Mutating a nanobody against a bacterial macro domain protein

The target was a bacterial macro domain-containing protein, possibly just one domain of it: MAVEVRKHLPLFLTDSDMVVIPVHVTNQRKSWDRYPINEAKLEYPLAYCHYRRLQDANLTEAGEPVLSIGIESKVICWLPLARDVRRHYKMHWLIRGLRRMNELGLHKKYSIAFPAIGVYEEDKIDPVIVYKSVKKYLGNGAFPVEFFIDF

The starting binder was a 125-residue nanobody (VHH): QVQLVESGGGSVQAGGSLRLSCAASGNVGSIVFIGWFRQGPGKEREGVASIYKVSDRLYYTDSVKGRFTISQDNAKNTIYLQMNSLKPEDTAMYFCAGVSRIRRGNRYRGLEEYWGRGTQVTVSS

Predicted complex (target, then binder):
């Protein structure tokens, strides 16, 4: 299946089964104001509560996907890309996370919506490299991967 | 069902300004995305400026950034597009379009698009 680019569409208007959300390892107040985390909180408040409890219990790790399954109508894949909100996302944590998603076969179980990472200054990640990495690790699955840009 | 009605189009010289309005009626609470799209002569329809209603986050296409402003008046269920420093390249039919979520009970069932009839904007040299 191909990676399909989505322009001018909000991430949470996706029909995909799974939505990937970049997050932080630690639970800090300003972390949840950051896009797309702030919109994930509004759209999937139960999945947000699930991830927050794991943060508070020190059960999250950079580069290790956390899934909120069976809580709401979508599967939310939380992808910790930095320790805390004061740090920019790290490309090596993104690569580790994508590899882990591939190893878990998530691209073979779910259609996946992947957000615009690297388009905002605070991300400090090259979005072209993000796209190529998503294609490399998730593009050979059973379902389409939507790659959202511009929104 | 949702109805979208545009107004405010017209002719203006380059450098001028226009303000478009889009009034929404019907089941407006179901709208999660609303914005302006345009189609110029011989061109494909493109997005111009939009609002993601869940978070009020705004989008602008690059060619209009700094010149166009989208805004909303939720009491009137109306969005606006303030178009400043207009260029001949902005000449197009401008459409208001919206997307609603369809639910059955608490389950998401899909998306439904609604389009206005359009309003013409013509920018002369």
């Amino acid at each position: 299946m191909a990676v399909e680019v989505r322009k001018h569409l909000p991430l949470f208007l996706t029909d995909s089964d799974m939505v990937v959300i970049p997050v932080h390892v630690t639970n800090q107040r300003k972390s949840w104001d950051r896009y797309p985390i702030n919109e994930a909180k509004l759209e999937y408040p139960l999945a947000y509560c699930h991830y927050r409890r794991l943060q508070d219990a020190n059960l999250t790790e950079a580069g290790e996907p956390v899934l909120s399954i069976g809580i709401e109508s979508k599967v939310i894949c939380w992808l910790p890309l930095a320790r805390d909100v004061r740090r920019h996302y790290k490309m090596h944590w993104l690569i580790r996370g994508l590899r882990r998603m591939n190893e878990l076969g998530l691209h073979k179980k779910y259609s996946i919506a992947f957000p615009a990472i690297g388009v905002y200054e605070e991300d400090k990640i090259d979005p072209v490299i993000v796209y190529k990495s998503v294609k490399k690790y998730l593009g050979n699955g059973a379902f389409p991967v939507e790659f959202f840009i511009d929104f | 069902q949702v109805q979208l009605v545009e107004s405010g189009g017209g002719s203006v010289q380059a450098g001028g300004s226009l303000r478009l309005s889009c009034a929404a009626s019907g089941n407006v609470g179901s709208i999660v995305f609303i914005g302006w799209f345009r189609q110029g002569p011989g061109k494909e329809r493109e997005g111009v400026a939009s609002i993601y209603k869940v978070s009020d986050r705004l989008y602008y296409t690059d060619s209009v950034k700094g010149r166009f402003t989208i805004s909303q008046d939720n009491a009137k269920n109306t969005i606006y597009l303030q178009m400043n420093s207009l260029k001949p390249e902005d000449t197009a039919m401008y459409f208001c379009a919206g997307v609603s979520r369809i639910r059955r009970g608490n389950r998401y069932r899909g998306l439904e698009e609604y389009w206005g009839r359009g309003t013409q904007v013509t920018v002369s040299s």

Numbering runs sequentially along each chain, without an antibody scheme. All structures were computed, and every effect reported here rests on a prediction model's assessment of the interface, not on a measurement.

The site on the target combined hydrophobic loop residues (L9, P10, F12, L13, Y35, F151), polar loop residues (H8, D15, D150) and a helical stretch carrying N38, E39, L42 and E43. The starting nanobody met the loops with all three CDRs and reached the helix through CDR2 and CDR3. Each variant was made from, and compared with, the best design so far, which I call the reference.

The F33M variant was predicted to bind far less tightly than the starting design. F33 in CDR1 had rested against the target's P10, L13 and F151, and with methionine the binder could not be placed reliably. Both side chains are hydrophobic, so the likely loss was the flat, rigid shape of the ring.

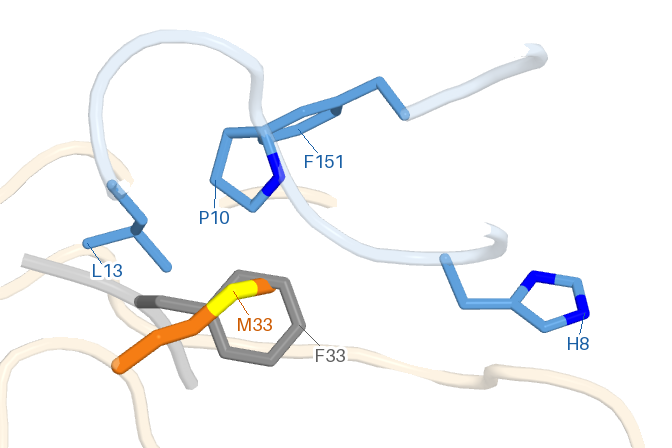
F33M is shown with the old side chain in gray, the new one in orange, and target residues H8, P10, L13 and F151 in blue. These views use one predicted model apiece and draw its polar contacts as dashes; a bond that most other predictions lack is treated as absent in the text.

Incorporating S55T and R57L, both in CDR2, was expected to reduce affinity sharply. S55 had hydrogen-bonded to target E39. R57 had formed a salt bridge with that same glutamate, lain against target Y35 and F151, and hydrogen-bonded to Y35 and the F151 backbone. No dependable complex emerged, and the pair could not show which mutation was responsible.

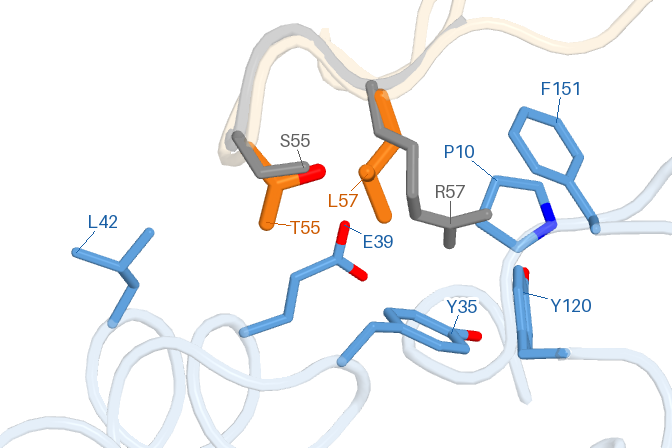
R57L and S55T are laid onto the reference pose near target Y35, E39, L42 and F151.

R57K with R101Y, compared with the reference, produced much looser predicted binding. R101 in CDR3 had made a salt bridge to target E43 and a hydrogen bond to the backbone of target F12. Tyrosine removed that charge, while lysine at 57 kept a charge but lost arginine's flat guanidinium group. Either could have mattered, and the binding mode was left uncertain.

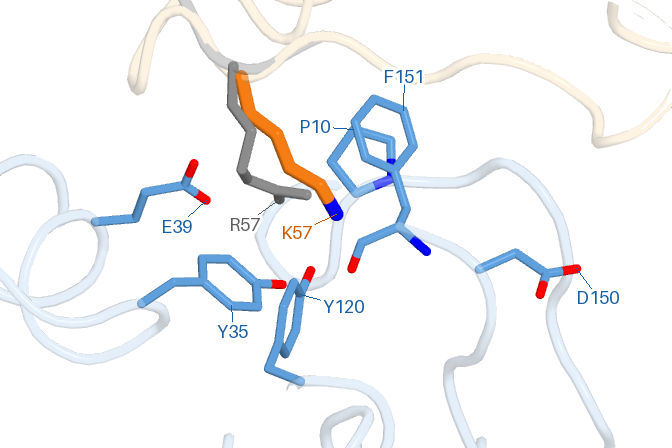
R57K is overlaid on the reference pose beside target Y35, E39, D150 and F151.

The variant carrying V54R and Y59K in CDR2 was modelled as binding much less tightly, with no convincing placement. V54 had sat against L42 and E43 on the target helix, and Y59 had contacted target H8, D150 and F151, with a hydrogen bond to H8. Both new positive charges replaced residues next to acidic groups, so a favorable charge apparently did not make up for the original contacts.

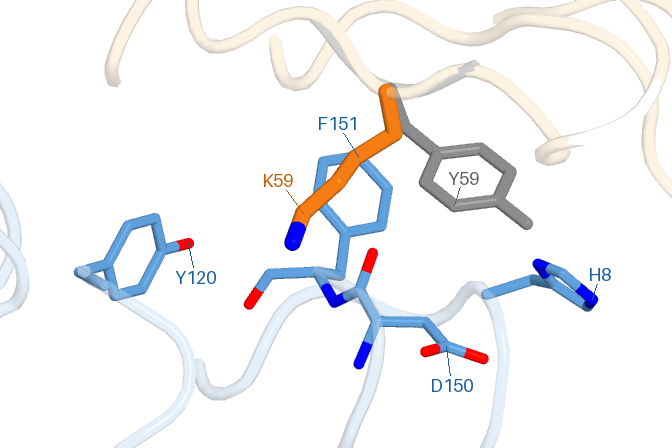
Y59K is laid onto the reference pose with target H8, Y120, D150 and F151.

Introducing Y52F and R101N was predicted to cause a large drop in affinity. Y52 in CDR2 had nestled among target P10, L13, E39 and F151 and hydrogen-bonded to E43. Phenylalanine lacks the hydroxyl and asparagine cannot form a salt bridge, so the pair removed two polar links to target E43 at once. That may be why no reliable pose was found.

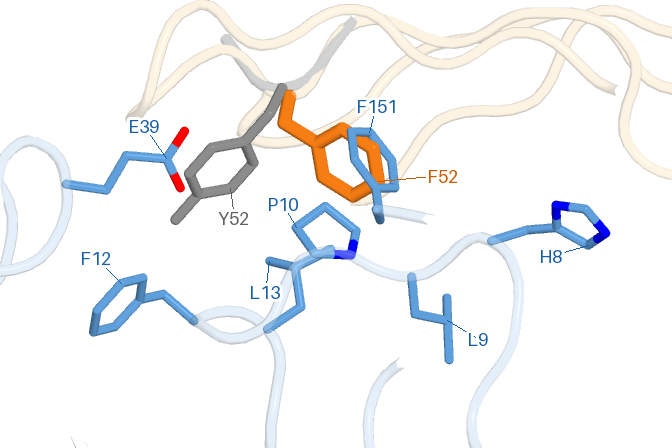
Y52F is superimposed on the reference pose among target P10, F12, L13, E39 and F151.

R57A alone gave far looser computed binding than the reference, and the complex became uncertain. A methyl group can neither cover target Y35 and F151 nor pair with E39. The position evidently needed more than alanine offered, although the truncation removed packing and polar contacts together and could not separate them.

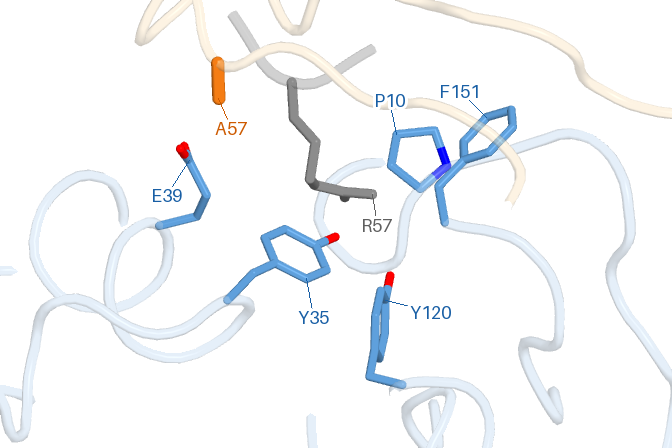
R57A is shown near target P10, Y35, E39 and F151.

The E113W variant was predicted to bind more tightly and became the reference. E113 in CDR3 had made no consistent contact, whereas the tryptophan just grazed target L9. Nearby, binder L111 gained packing on L9 and binder R101 on target L13. Some packing was also lost: binder Y52, Y59 and V99 eased off target F151, H8 and L13, respectively. My reading is that an aromatic ring suited the edge of this hydrophobic loop better than a carboxylate, with part of the gain perhaps coming from its neighbors resettling.

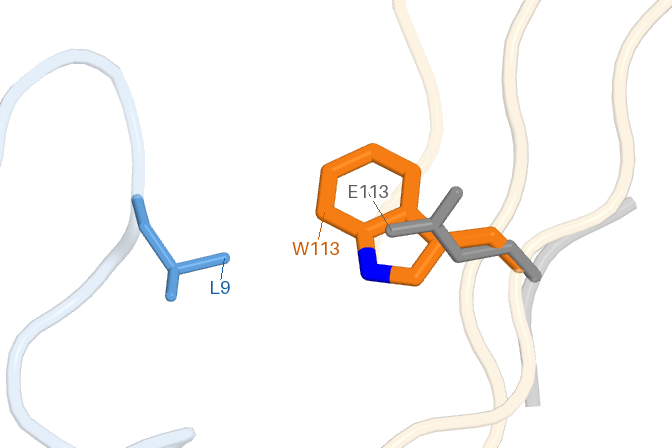
E113W is shown next to target L9.

Adding N106Y and R107S in CDR3 was expected to boost affinity, and both were carried forward with W113. Neither original residue had a steady contact. Afterward Y106 still had none, and S107 only brushed target S73. The contacts did not explain the gain, and neither mutation was tried alone.

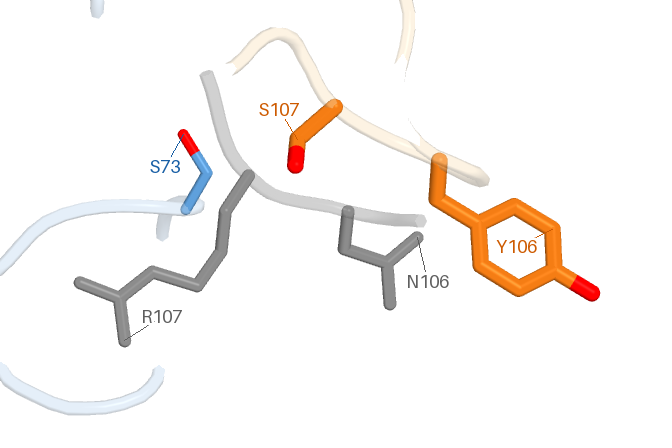
R107S and N106Y are shown with target S73, the previous binder laid onto the new pose.

G110K with L111F, set against this new reference, produced looser predicted binding. The backbone of G110 in CDR3 had hydrogen-bonded to target D15, and K110 lost that bond. L111 had contacted target L9 and L13, while F111 lay against L13 and T14. Binder V99 regained L13, but framework residue F37 came off target H8 and R101 lost its bond to the target F12 backbone. Losing glycine's backbone freedom or adding a bulkier ring could each have displaced the loop.

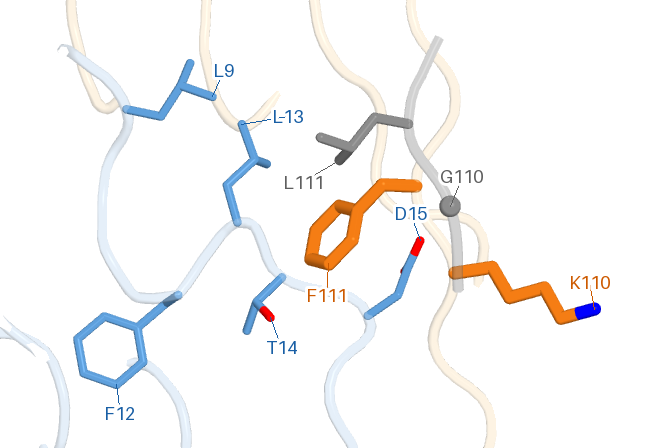
L111F and G110K are shown with target L9, F12, L13, T14 and D15.

The R101Y and G110D variant was computed to bind far less tightly. Y101 managed a hydrogen bond to target E43, but the salt bridge, the bond to the F12 backbone and the packing on L13 were gone. D110 lost the backbone bond to target D15, and the whole binder shifted. Both mutations made CDR3 more negative near acidic target residues, which plausibly contributed.

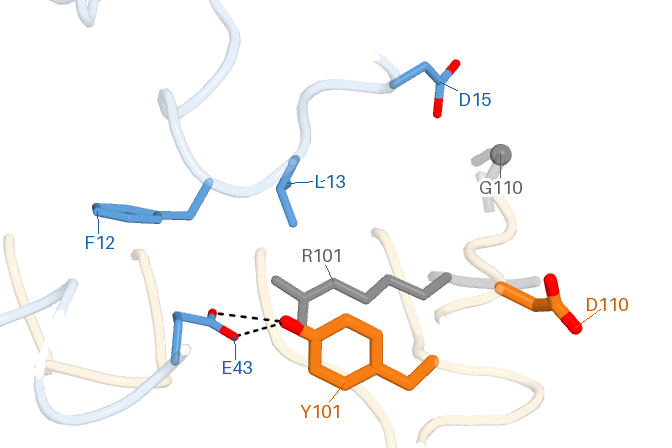
R101Y and G110D are shown with target F12, L13, D15 and E43.

Incorporating S55G was predicted to reduce affinity greatly. The serine had both packed against and hydrogen-bonded to target E39, while glycine only skimmed L42. Binder F33 moved from target F151 to L9, Y52 picked up target F12, and F37 lost target H8. As a single mutation, this pointed to the serine's hold on E39, though extra flexibility in CDR2 may also have played a part.

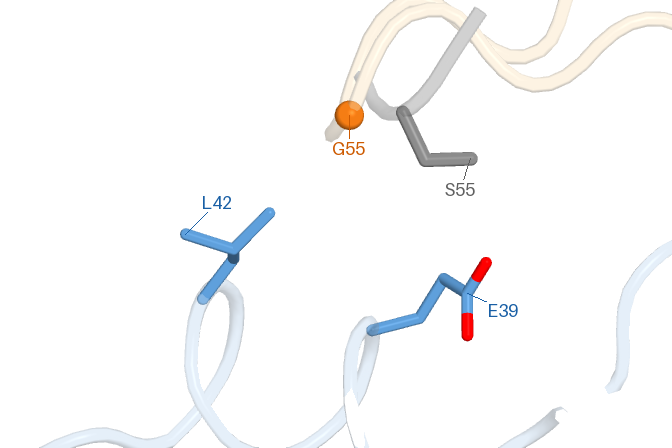
S55G is shown beside target E39 and L42.

S50V and Y52T together in CDR2 gave much looser modelled binding than the reference, with no trustworthy pose. S50 had been only lightly in contact with target F151, but Y52 had packed against P10, L13 and E39 and bonded to E43. Threonine keeps a hydroxyl on a side chain probably too short to do either job. A cost from the valine could not be excluded.

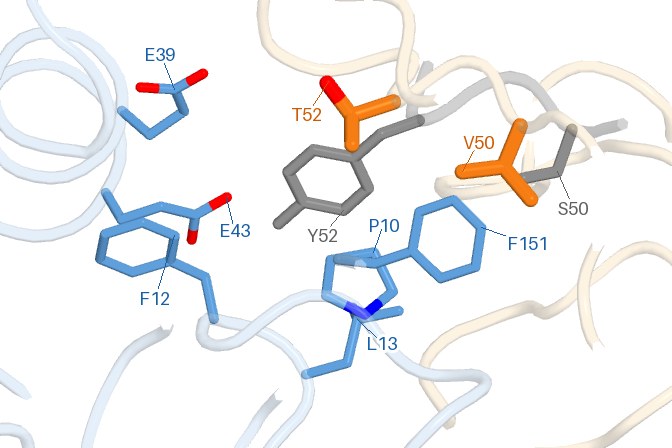
Y52T and S50V are shown among target P10, L13, E39, E43 and F151.

The V32Y and Y52R variant was expected to bind far less tightly. V32 in CDR1 had rested on target L13, as had Y52. Arginine might seem a good partner for target E39 and E43, but it also put a charge where a ring had covered P10 and L13, and tyrosine at 32 may have crowded the loop. The complex was too uncertain to check either idea.

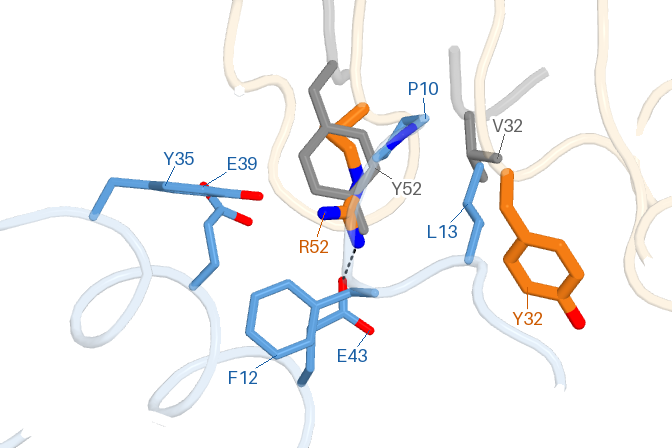
Y52R and V32Y are shown near target P10, L13, E39 and E43.

Introducing E112K was predicted to leave affinity about the same, and it was not kept. Neither glutamate nor lysine at this CDR3 position made a lasting contact with the target. That probably explains why a full charge reversal was tolerated directly between binder L111 and W113.

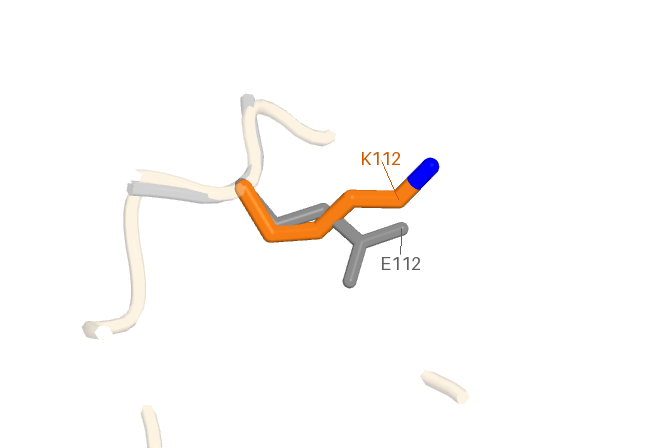
E112K is shown with no target residue close enough to draw.

R57F with V99E, compared with the reference, produced far looser computed binding and no credible placement. Phenylalanine gave up the salt bridge to target E39 and set a rigid ring where arginine had fitted against Y35 and F151. V99 in CDR3 had only grazed target L13, but glutamate there would bring a charge close to a hydrophobic surface, where shedding water is costly. The two effects could not be separated.

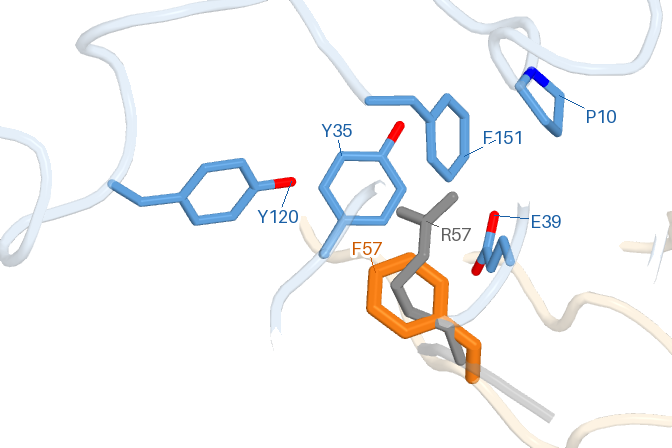
R57F is laid onto the reference pose near target Y35, E39 and F151.

The variant with R57L and I102R was predicted to bind more tightly, and it became the reference. L57 kept the packing on target Y35 and F151 without the salt bridge to E39. Position 102 in CDR3 had no steady contact before or after. Binder F33 traded target F151 for L9, and Y52 traded L13 for F12.

Neither mutation could take the credit alone, but the salt bridge at 57 was dispensable in this background. Taken with R57A, that suggested packing was the position's main job. The earlier loss with S55T and R57L may therefore have come from the threonine, though the rest of the binder had also changed since then.

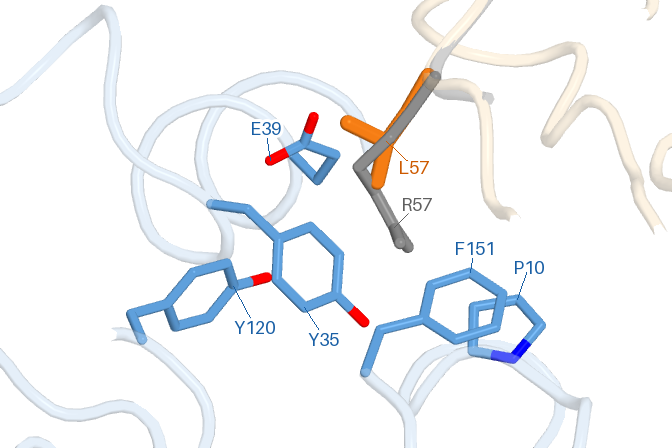
R57L is shown with target P10, Y35, E39 and F151.

Incorporating R104S was not expected to alter affinity appreciably, so the reference stayed. Neither residue at this CDR3 position engaged the target consistently, which fitted an arginine that contributed little to the interface.

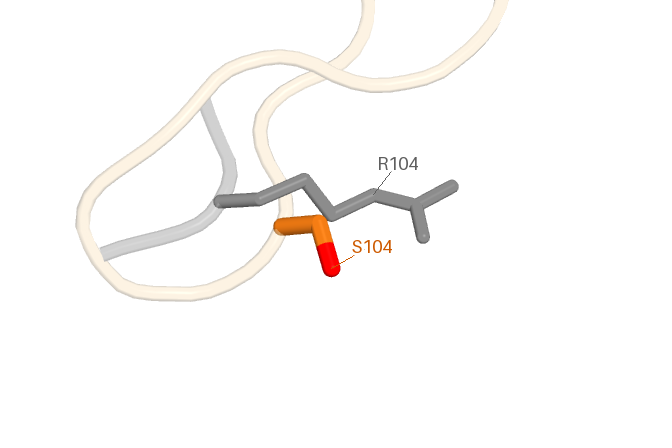
R104S is shown without any target residue near enough to appear.

L57Y with R101L gave much looser predicted binding than the reference, and the binder could not be positioned with confidence. Leucine at 101 could supply neither the salt bridge to target E43 nor the side-chain hydrogen bond to the F12 backbone. Tyrosine at 57 may also have been too bulky for the space beside target Y35 and F151.

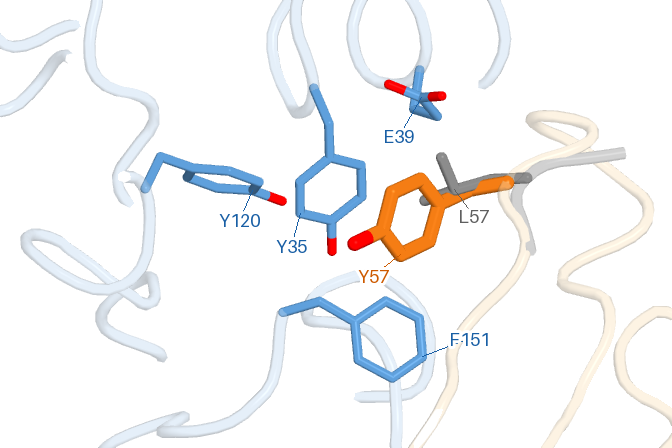
L57Y is overlaid on the reference pose with target Y35, E39, Y120 and F151.

The best design overall carried R57L, I102R, N106Y, R107S and E113W: QVQLVESGGGSVQAGGSLRLSCAASGNVGSIVFIGWFRQGPGKEREGVASIYKVSDLLYYTDSVKGRFTISQDNAKNTIYLQMNSLKPEDTAMYFCAGVSRRRRGYSYRGLEWYWGRGTQVTVSS

It was predicted to bind far more tightly than the starting nanobody, with moderate confidence in the modelled interface.

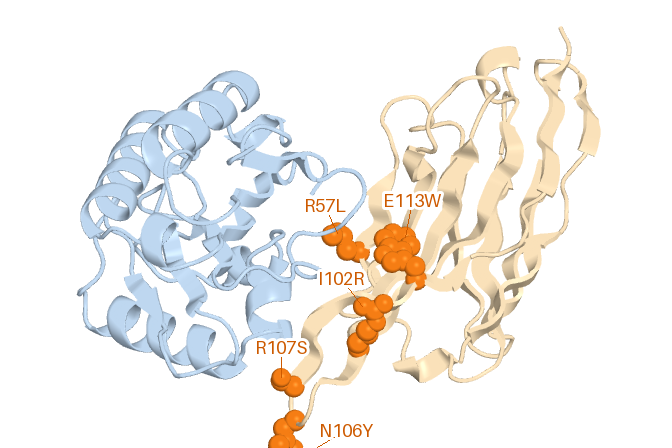
The final complex is shown with the target in pale blue, the binder in pale orange, and the side chains that differ from the start as orange spheres.

For this target, the predictions favored hydrophobic cover over the loops. On the binder that meant an aromatic ring at 33 against target L9, P10 and L13, leucine at 111 on L13, and tryptophan at 113 beside L9. Position 57 needed enough side chain to reach target Y35 and F151, which arginine and leucine both supplied. The best design also kept V54 against the target helix, Y59 against D150 and F151, and framework residues F37 and G47 at target H8.

The predictions also favored specific polar partners for the target's acidic residues: binder S55 for E39, Y52 and R101 for E43, and the G110 backbone for D15. Of these, only S55 was tested alone, but every variant that changed Y52, R101 or G110 lost predicted affinity.

The clearest things to avoid were methionine at 33, glycine at 55 and alanine at 57. Paired mutations argued more tentatively against aromatic rings at 57 and new charges at 52, 54, 59, 99 or 110. Positions 104 and 112, which made no steady contact, were where the predictions tolerated a change of charge with little effect.